The target is structural maintenance of chromosomes protein 3 from rosids, possibly just one domain of it.

Target sequence: MFFPLIQVEEARTKVSETSTRMYNSVLEAHEKSKDLDKTYKDLTKDVQGLNKEKESTDKQRSEAIQKRTQLELDDKDLREKMSVNIKAKEDAAKQLEILQREIQDSTEELHKITPLYDEKVIEEKEISKGYVCRTIYHLNNYKRHVYILHFRIMEREKQLSILYQKQGRATQFSSKASRDKWLQKEIDDLERVRSSNMVQVTILNDLFCNLTDWEDQIKLHHLHDKLVIFVVKL

Starting binder sequence: GIFRRFLRRIRRVGSGPREKILLAKEITVGTVAEVKEIFARAAKSDDPEEKRRAKRQAKAIIKRGMRLILLL

Predicted structure:
Amino acid sequence: MFFPLIQVEEARTKVSETSTRMYNSVLEAHEKSKDLDKTYKDLTKDVQGLNKEKESTDKQRSEAIQKRTQLELDDKDLREKMSVNIKAKEDAAKQLEILQREIQDSTEELHKITPLYDEKVIEEKEISKGYVCRTIYHLNNYKRHVYILHFRIMEREKQLSILYQKQGRATQFSSKASRDKWLQKEIDDLERVRSSNMVQVTILNDLFCNLTDWEDQIKLHHLHDKLVIFVVKL
Amino acid sequence: GIFRRFLRRIRRVGSGPREKILLAKEITVGTVAEVKEIFARAAKSDDPEEKRRAKRQAKAIIKRGMRLILLL
Repeated sequence: MFFPLIQVEEARTKVSETSTRMYNSVLEAHEKSKDLDKTYKDLTKDVQGLNKEKESTDKQRSEAIQKRTQLELDDKDLREKMSVNIKAKEDAAKQLEILQREIQDSTEELHKITPLYDEKVIEEKEISKGYVCRTIYHLNNYKRHVYILHFRIMEREKQLSILYQKQGRATQFSSKASRDKWLQKEIDDLERVRSSNMVQVTILNDLFCNLTDWEDQIKLHHLHDKLVIFVVKL
Repeated sequence: GIFRRFLRRIRRVGSGPREKILLAKEITVGTVAEVKEIFARAAKSDDPEEKRRAKRQAKAIIKRGMRLILLL
């Protein structure tokens, strides 16, 4: 059945319009596809760039953490050194205080000795009241003894001043117990020397004041022999 | 003599207590020996002035001996 020529031409027009719309739709899809491809490539470059920044940031963070850890170790070490220095300063201050106390104690002990000798001078003077030789001896002896004590005090103060100036350089005792033992020995030795020397002075004082009794050659020879034997035995 | 030995010892640093005790005893012995010799010489003379001189010399020597011991 032949359809009118008008129906065939209408169908041909619809096919052409449909083909044009399909063609335009394909072109639009192709342009979108190109835009998406461009967008995909740009995003891929952005991701690669962000990955490089992330790696750089991670490296910098790792380096910063490592530096922080090292600074924390250095801070701890510095604090330990400060603690040691503070303790060393405290120990030095304690030693200075001990030495100052030792200076004070030595000065006080020497000061106590002076009146004891002066008291003995007065006592001997009173015993010797009628005898000019004993009075002259005791006055000369005590004047000289006071001079010797003043000289020894001055020399001790000079030695202590030198030691005070040399703090931190001076030979130090290894402990308080060792120092106290050494000081006690020095005191005991001083007392022993003074006691022994007083015995000798007494022997010579008796000879001085009683020369008439000692003019006897037998008595002097006997005294000399006893004293020589006593020196040799020691 | 004894005075020069004493000066040499007192000038040395670090004389110990034992050395000081011995030195004092040595000074005493030497002092008595000098006094003994002075009176031995005076005993050979009948001159009263020589005996008075001997006493003055002995007193001076004993004073010196005691002074030396007190320096220790």

All structures and outcomes here are predicted by computation, and none has been measured.

Problem: What happens when the starting binder, our first working design, takes lysine in place of Val32 and tyrosine in place of Lys59?

Solution: The pair is predicted to be very harmful and is dropped. Val32, in helix 2, lies against target Leu223, His224 and Leu227, while Lys59, in helix 3, meets Phe208 and Leu211. The mutant cannot be placed reliably. Burying a charge among leucines could be costly, but either mutation may be responsible.

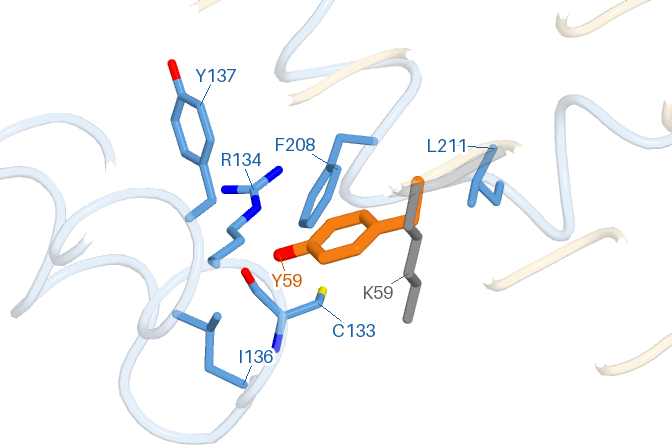
Tyrosine in place of Lys59, overlaid on the earlier pose near target Phe208 and Leu211, with the old side chain gray, the new one orange and target residues blue. The close-ups each come from a single predicted structure, whose polar contacts are dashed; the discussion ignores those that don't recur across predictions.

Problem: How does helix 3 fare with glutamine in place of Arg67, arginine in place of Ile69 and glycine in place of Leu70?

Solution: This mutant is predicted to be very harmful, and its position is uncertain. Arg67 has no steady partner, but Ile69 and Leu70 both touch target Val201. Losing that hydrophobic cover may matter, as may glycine's tendency to loosen helices.

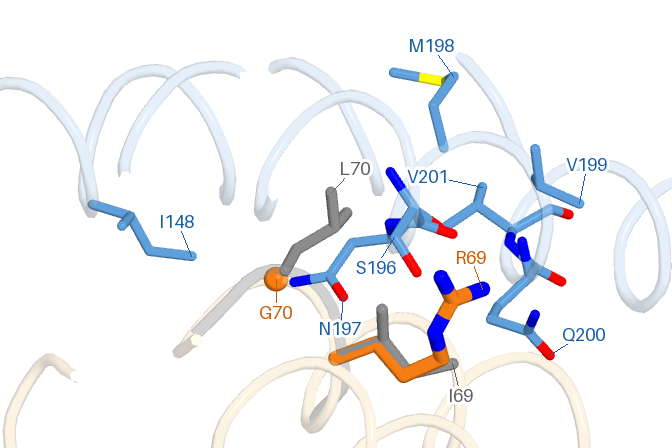
Arginine in place of Ile69 and glycine in place of Leu70, overlaid near target Asn197 and Val201.

Problem: What about phenylalanine in place of Ala58, again with glutamine in place of Arg67?

Solution: Together they are predicted to be highly harmful, leaving no dependable binding arrangement. Ala58 sets its methyl group against target Leu211, where a ring may not fit, although the two mutations are not tested separately.

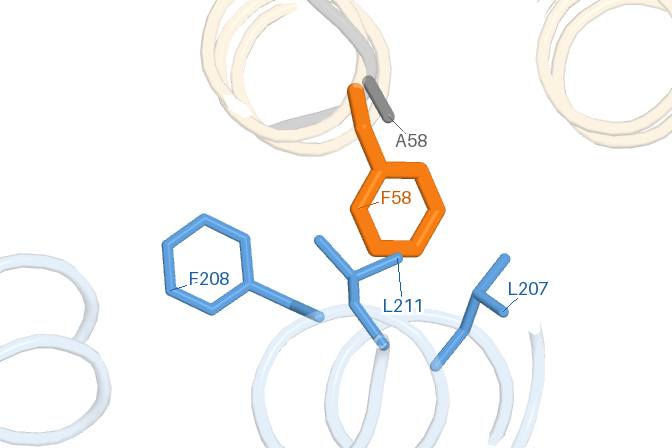
Phenylalanine in place of Ala58, overlaid near target Leu207, Phe208 and Leu211.

Problem: What follows from histidine in place of Phe39 in helix 2 and asparagine in place of Lys55 in helix 3?

Solution: The change is predicted to be harmful, so the working design stays. Phe39 touches target Leu211, Glu215 and Leu220; the more polar histidine keeps only Leu211 and adds Trp214. Lys55 makes a hydrogen bond to Thr212 and a salt bridge to Glu215, which the shorter, neutral asparagine trades for contact with Trp214. The binder shifts, also parting from Leu227 at Thr28 and Val29, and from Leu220 at Lys36.

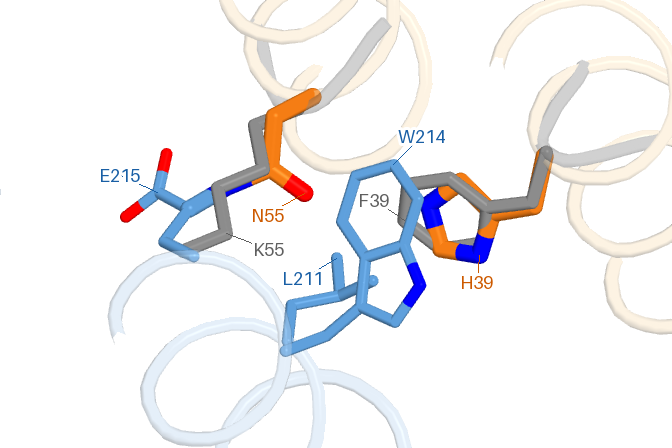
Histidine in place of Phe39 and asparagine in place of Lys55 near target Leu211, Trp214 and Glu215, with the old binder overlaid on the new pose.

Problem: How does helix 2 respond to threonine in place of Pro17, alanine in place of Lys25 and arginine in place of Ala40?

Solution: This mutant is predicted to be helpful and becomes the working design. Pro17 touches target Asp189, whereas threonine touches Val193. Lys25 lies along Gln200, Val231 and Leu234, which alanine only grazes, and binder Ile21 gains contact with Leu234. Position 40 just brushes Gln217 either way. The smaller residue at 25 may let the helix settle, but no single mutation can take the credit.

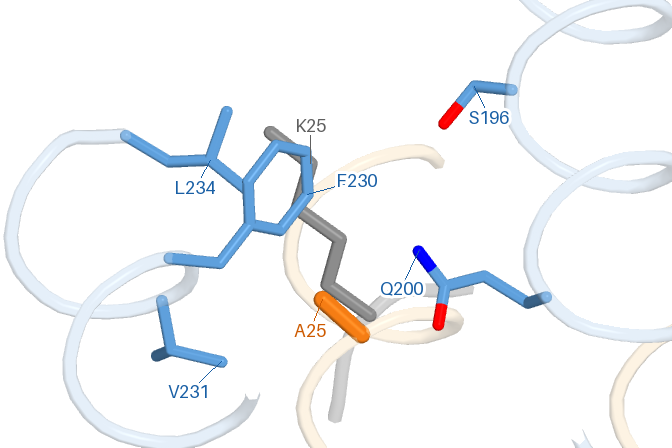
Alanine in place of Lys25 near target Gln200, Phe230, Val231 and Leu234.

Problem: What is the effect of serine in place of Ile21 and proline in place of Lys55?

Solution: The pair is predicted to be severely harmful, with no trustworthy placement. Serine offers little to replace Ile21's nonpolar contact with target Val193, Ser196 and Leu234. Proline cannot form Lys55's salt bridge and may also kink helix 3.

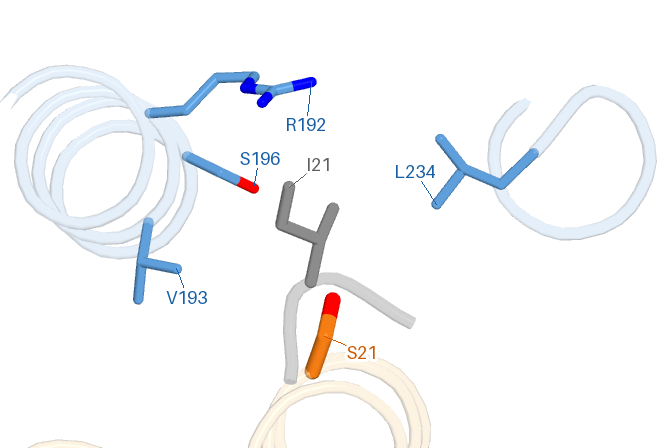
Serine in place of Ile21, overlaid near target Val193, Ser196 and Leu234.

Problem: What comes of alanine in place of Lys36 and serine in place of Ile69?

Solution: These are predicted to be very harmful, leaving the pose unresolved. Lys36 lies against target Leu220 and hydrogen-bonds to His221, while Ile69 meets Asn197, Gln200 and Val201. Shortening both probably weakens two separate parts of the interface.

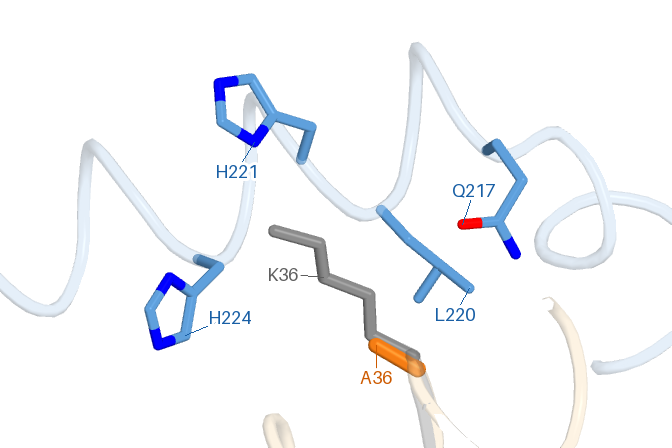
Alanine in place of Lys36, overlaid near target Gln217, Leu220 and His221.

Problem: Now consider phenylalanine in place of Thr28 in helix 2 and serine in place of Ala58. What happens?

Solution: The mutant is predicted to be strongly harmful and has no reliable pose. Thr28 both hydrogen-bonds to target Gln200 and touches Leu204 and Leu227. Phenylalanine is bulkier and lacks the hydroxyl, while serine puts one beside nonpolar Leu211. Either mismatch could contribute.

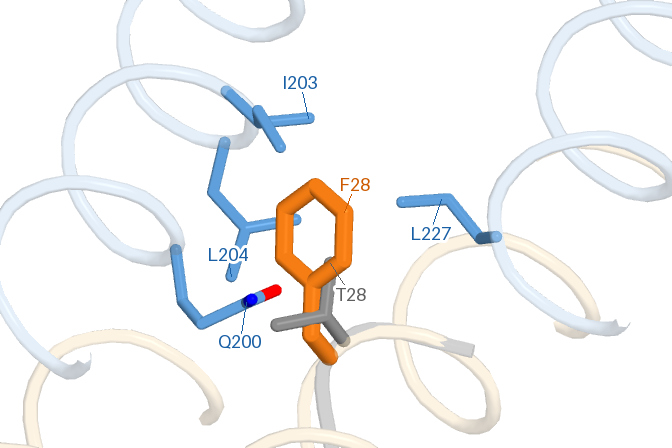
Phenylalanine in place of Thr28, overlaid near target Gln200, Leu204 and Leu227.

Problem: How do glycine in place of Arg40, tyrosine in place of Lys59 and glutamate in place of the terminal Leu72 fare?

Solution: All together, they are predicted to be very harmful, and the binder's placement becomes doubtful. Arg40 and Leu72 only skim target Gln217 and Asn197, respectively. That makes the ring replacing Lys59 beside Phe208 a suspect, though glycine could also destabilize helix 2.

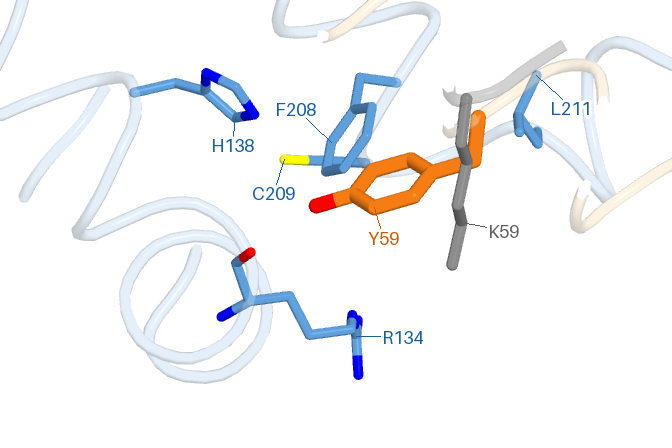
Tyrosine in place of Lys59, overlaid near target Phe208, Cys209 and Leu211.

Problem: What results from phenylalanine in place of Val29 in helix 2 and arginine in place of Lys59?

Solution: A very harmful effect is predicted, without a credible pose. Val29 rests against target Leu227 and Val228, where phenylalanine may be too large. Arginine keeps lysine's charge, but its broad tip might sit less well along Phe208 and Leu211.

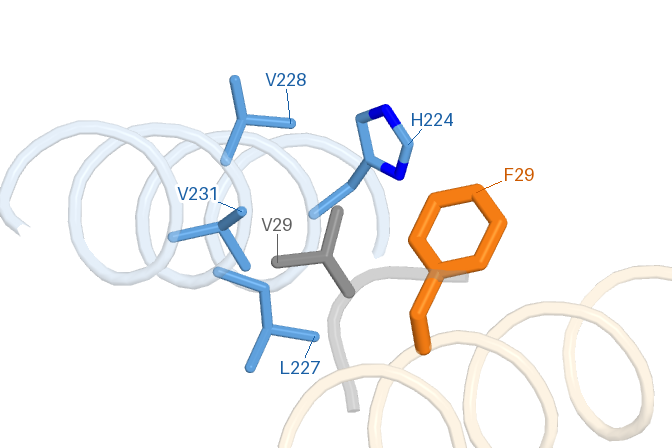
Phenylalanine in place of Val29 near target His224, Leu227 and Val228.

Problem: What if the binder has isoleucine in place of Val32, leucine in place of Ala58 and methionine in place of Ile62?

Solution: The combination is predicted to be very harmful, and no arrangement can be trusted. The original residues fit against a hydrophobic stretch of the target, with Ile62 touching Leu204, Leu207 and Phe208. All three replacements are nonpolar too, which suggests that size and shape matter here.

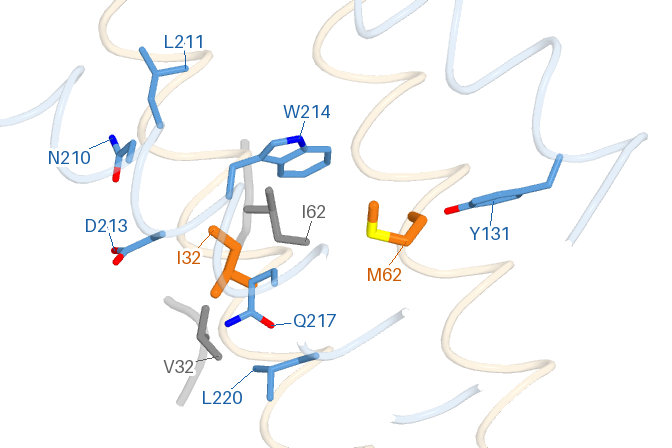
Isoleucine in place of Val32 and methionine in place of Ile62, with target Leu211, Trp214 and Leu220.

Problem: How does tyrosine in place of Lys59 do alongside asparagine in place of Leu70?

Solution: This pairing is predicted to be highly harmful, with an uncertain pose. Leu70 by now only grazes target Val201. Every mutant with Tyr59 has fared badly, suggesting that Phe208 and Leu211 favor lysine's slender chain, though tyrosine never appears alone.

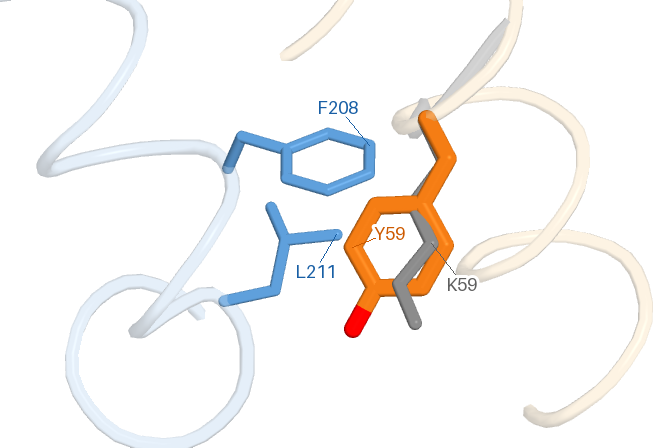
Tyrosine in place of Lys59, overlaid near target Phe208 and Leu211.

Problem: What do alanine in place of Val29 and leucine in place of Thr31 do to helix 2?

Solution: They are predicted to be very harmful, and the mutant finds no convincing position. Alanine offers less surface to target Leu227 and Val228, while leucine may crowd Leu204, which Thr31 touches. Both smaller and larger residues at 29 have now accompanied losses, hinting at a close fit.

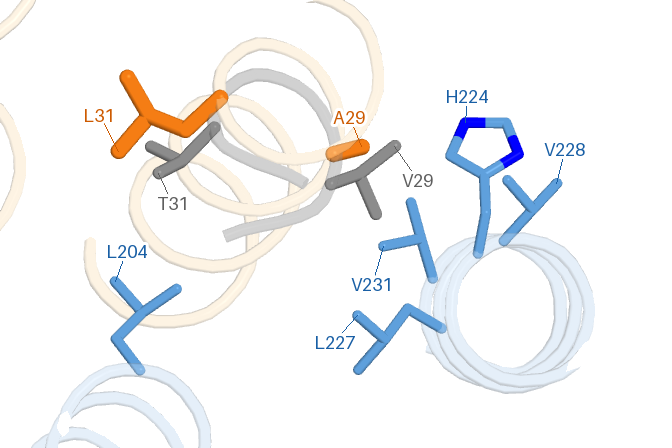
Alanine in place of Val29 and leucine in place of Thr31, overlaid near target Leu204, Leu227 and Val228.

Problem: What happens with alanine in place of Val32 and tyrosine in place of Lys55?

Solution: The mutant is predicted to be severely harmful. The binder shifts, and Ala32 gives up target Leu223, His224 and Leu227 for a glancing touch on Val231. Tyr55 lies against Leu211, Glu215 and Leu223 but lacks lysine's hydrogen bond and salt bridge. Binder Ile21 and Leu22 also lose Leu234, and Thr28 loses Leu227. The new ring contacts apparently do not compensate.

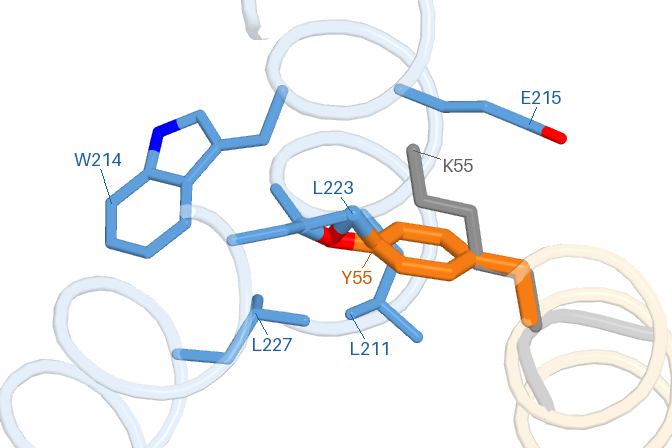
Tyrosine in place of Lys55 near target Leu211, Glu215 and Leu223, with the old binder overlaid on the new pose.

Problem: What about valine in place of Ile21 and glutamine in place of Arg40?

Solution: These are predicted to be harmless, with no real gain, so they are not carried forward. Valine, also branched and nonpolar, keeps isoleucine's contacts with target Val193, Ser196 and Leu234. Glutamine brushes Gln217 as lightly as arginine does.

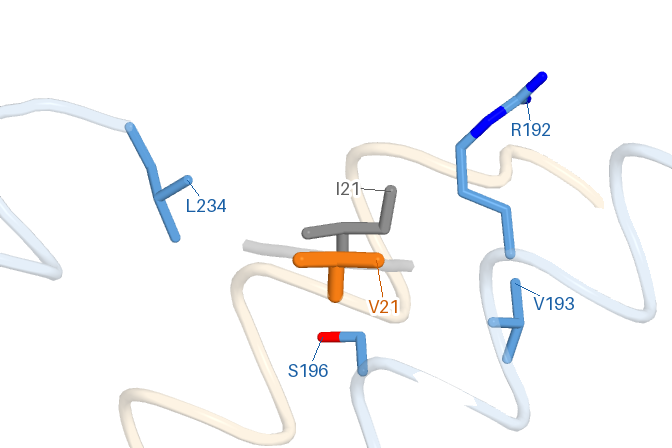
Valine in place of Ile21 near target Val193, Ser196 and Leu234.

Problem: How does helix 2 fare with glutamate in place of Arg18 and arginine in place of Leu22?

Solution: The pair is predicted to be helpful and joins the working design. Arg18 hydrogen-bonds to the backbone of target Leu234; glutamate instead forms a salt bridge with Arg192. Arg22 keeps leucine's contact with Leu234 and adds hydrogen bonds to the backbones of Val231 and Leu234. The mutations seem complementary, as one takes over the target's chain end while the other pairs with a positive charge.

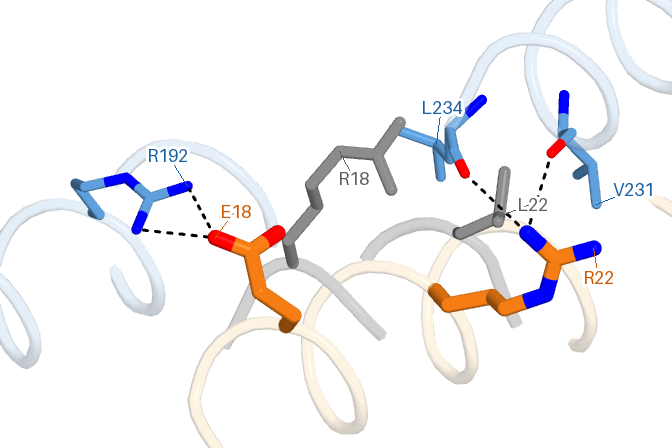
Glutamate in place of Arg18 and arginine in place of Leu22 near target Arg192, Val231 and Leu234.

Problem: What follows from methionine in place of Lys55 and tryptophan in place of Leu72?

Solution: This mutant is predicted to be very harmful. Methionine touches target Leu211 and Glu215 but cannot keep lysine's polar bonds, and tryptophan merely skims Val193 and Asn197. The binder shifts so that its Lys59 takes over the salt bridge to Glu215, while Arg22 loses both backbone hydrogen bonds and Ile21 loses Leu234. Lys55 may therefore help hold the whole binder in register.

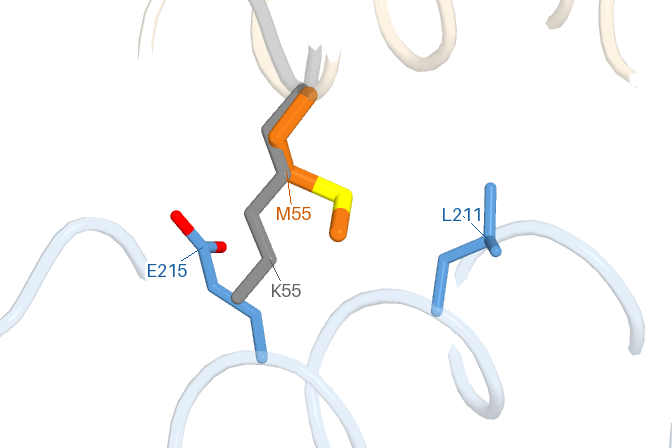
Methionine in place of Lys55 near target Leu211 and Glu215, with the old binder overlaid on the new pose.

Problem: What comes of glutamine in place of Lys20, histidine in place of Arg67 and serine in place of Leu70?

Solution: The trio is predicted to be strongly harmful, with no dependable pose, and is dropped. Lys20 touches target Val193, but Arg67 and Leu70 have no steady partners in the working design. The contacts do not explain so large a loss.

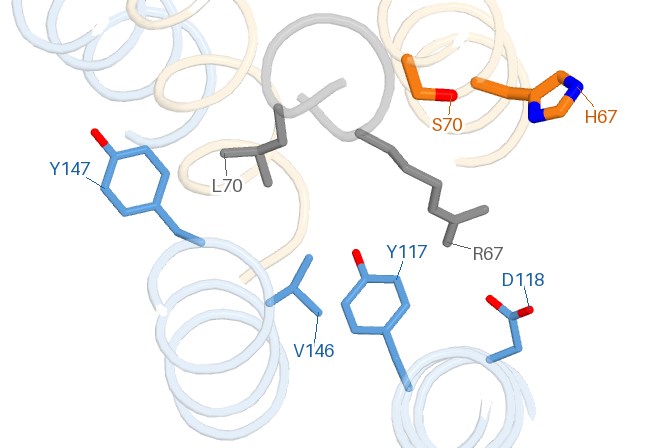
Histidine in place of Arg67 and serine in place of Leu70, overlaid on the earlier pose with target Tyr117, Asp118, Val146 and Tyr147.

The best design carries Thr17, Glu18, Arg22, Ala25 and Arg40. It is predicted to be far better than the start, and its interface is modelled with confidence.

Final binder sequence: GIFRRFLRRIRRVGSGTEEKIRLAAEITVGTVAEVKEIFRRAAKSDDPEEKRRAKRQAKAIIKRGMRLILLL

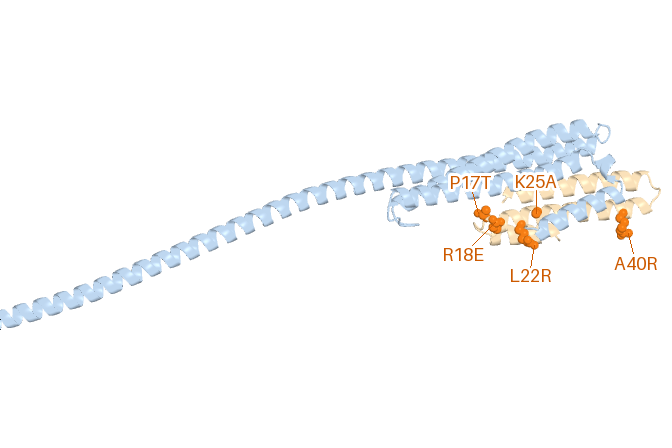
The whole final complex, with the target pale blue, the binder pale orange and side chains that differ from the start as orange spheres.

The predictions favor two binder helices fitted closely to a largely hydrophobic surface, although the grouped mutations leave individual preferences as inferences. In the core, they favor Val29 and Val32 against target Leu227, Phe39 and a small Ala58 against Leu211, Ile62 against Leu204, Leu207 and Phe208, and the slender Lys59 along Phe208. Binder Met66 and Ile69 extend this nonpolar cover to target Val201, and position 21 accepts isoleucine or valine beside Val193.

Around that core, they favor matched polar partners: binder Thr28 with target Gln200, Lys36 with His221, Lys55 with Thr212 and Glu215, Glu18 with Arg192, and Arg22 with the backbone at the target's end. Alanine serves at binder position 25, and position 40 takes arginine or glutamine. What the predictions suggest avoiding is enlarging, shrinking or adding charge to the closely fitted core residues, putting glycine or proline within the helices, and giving up the positive charge at position 55.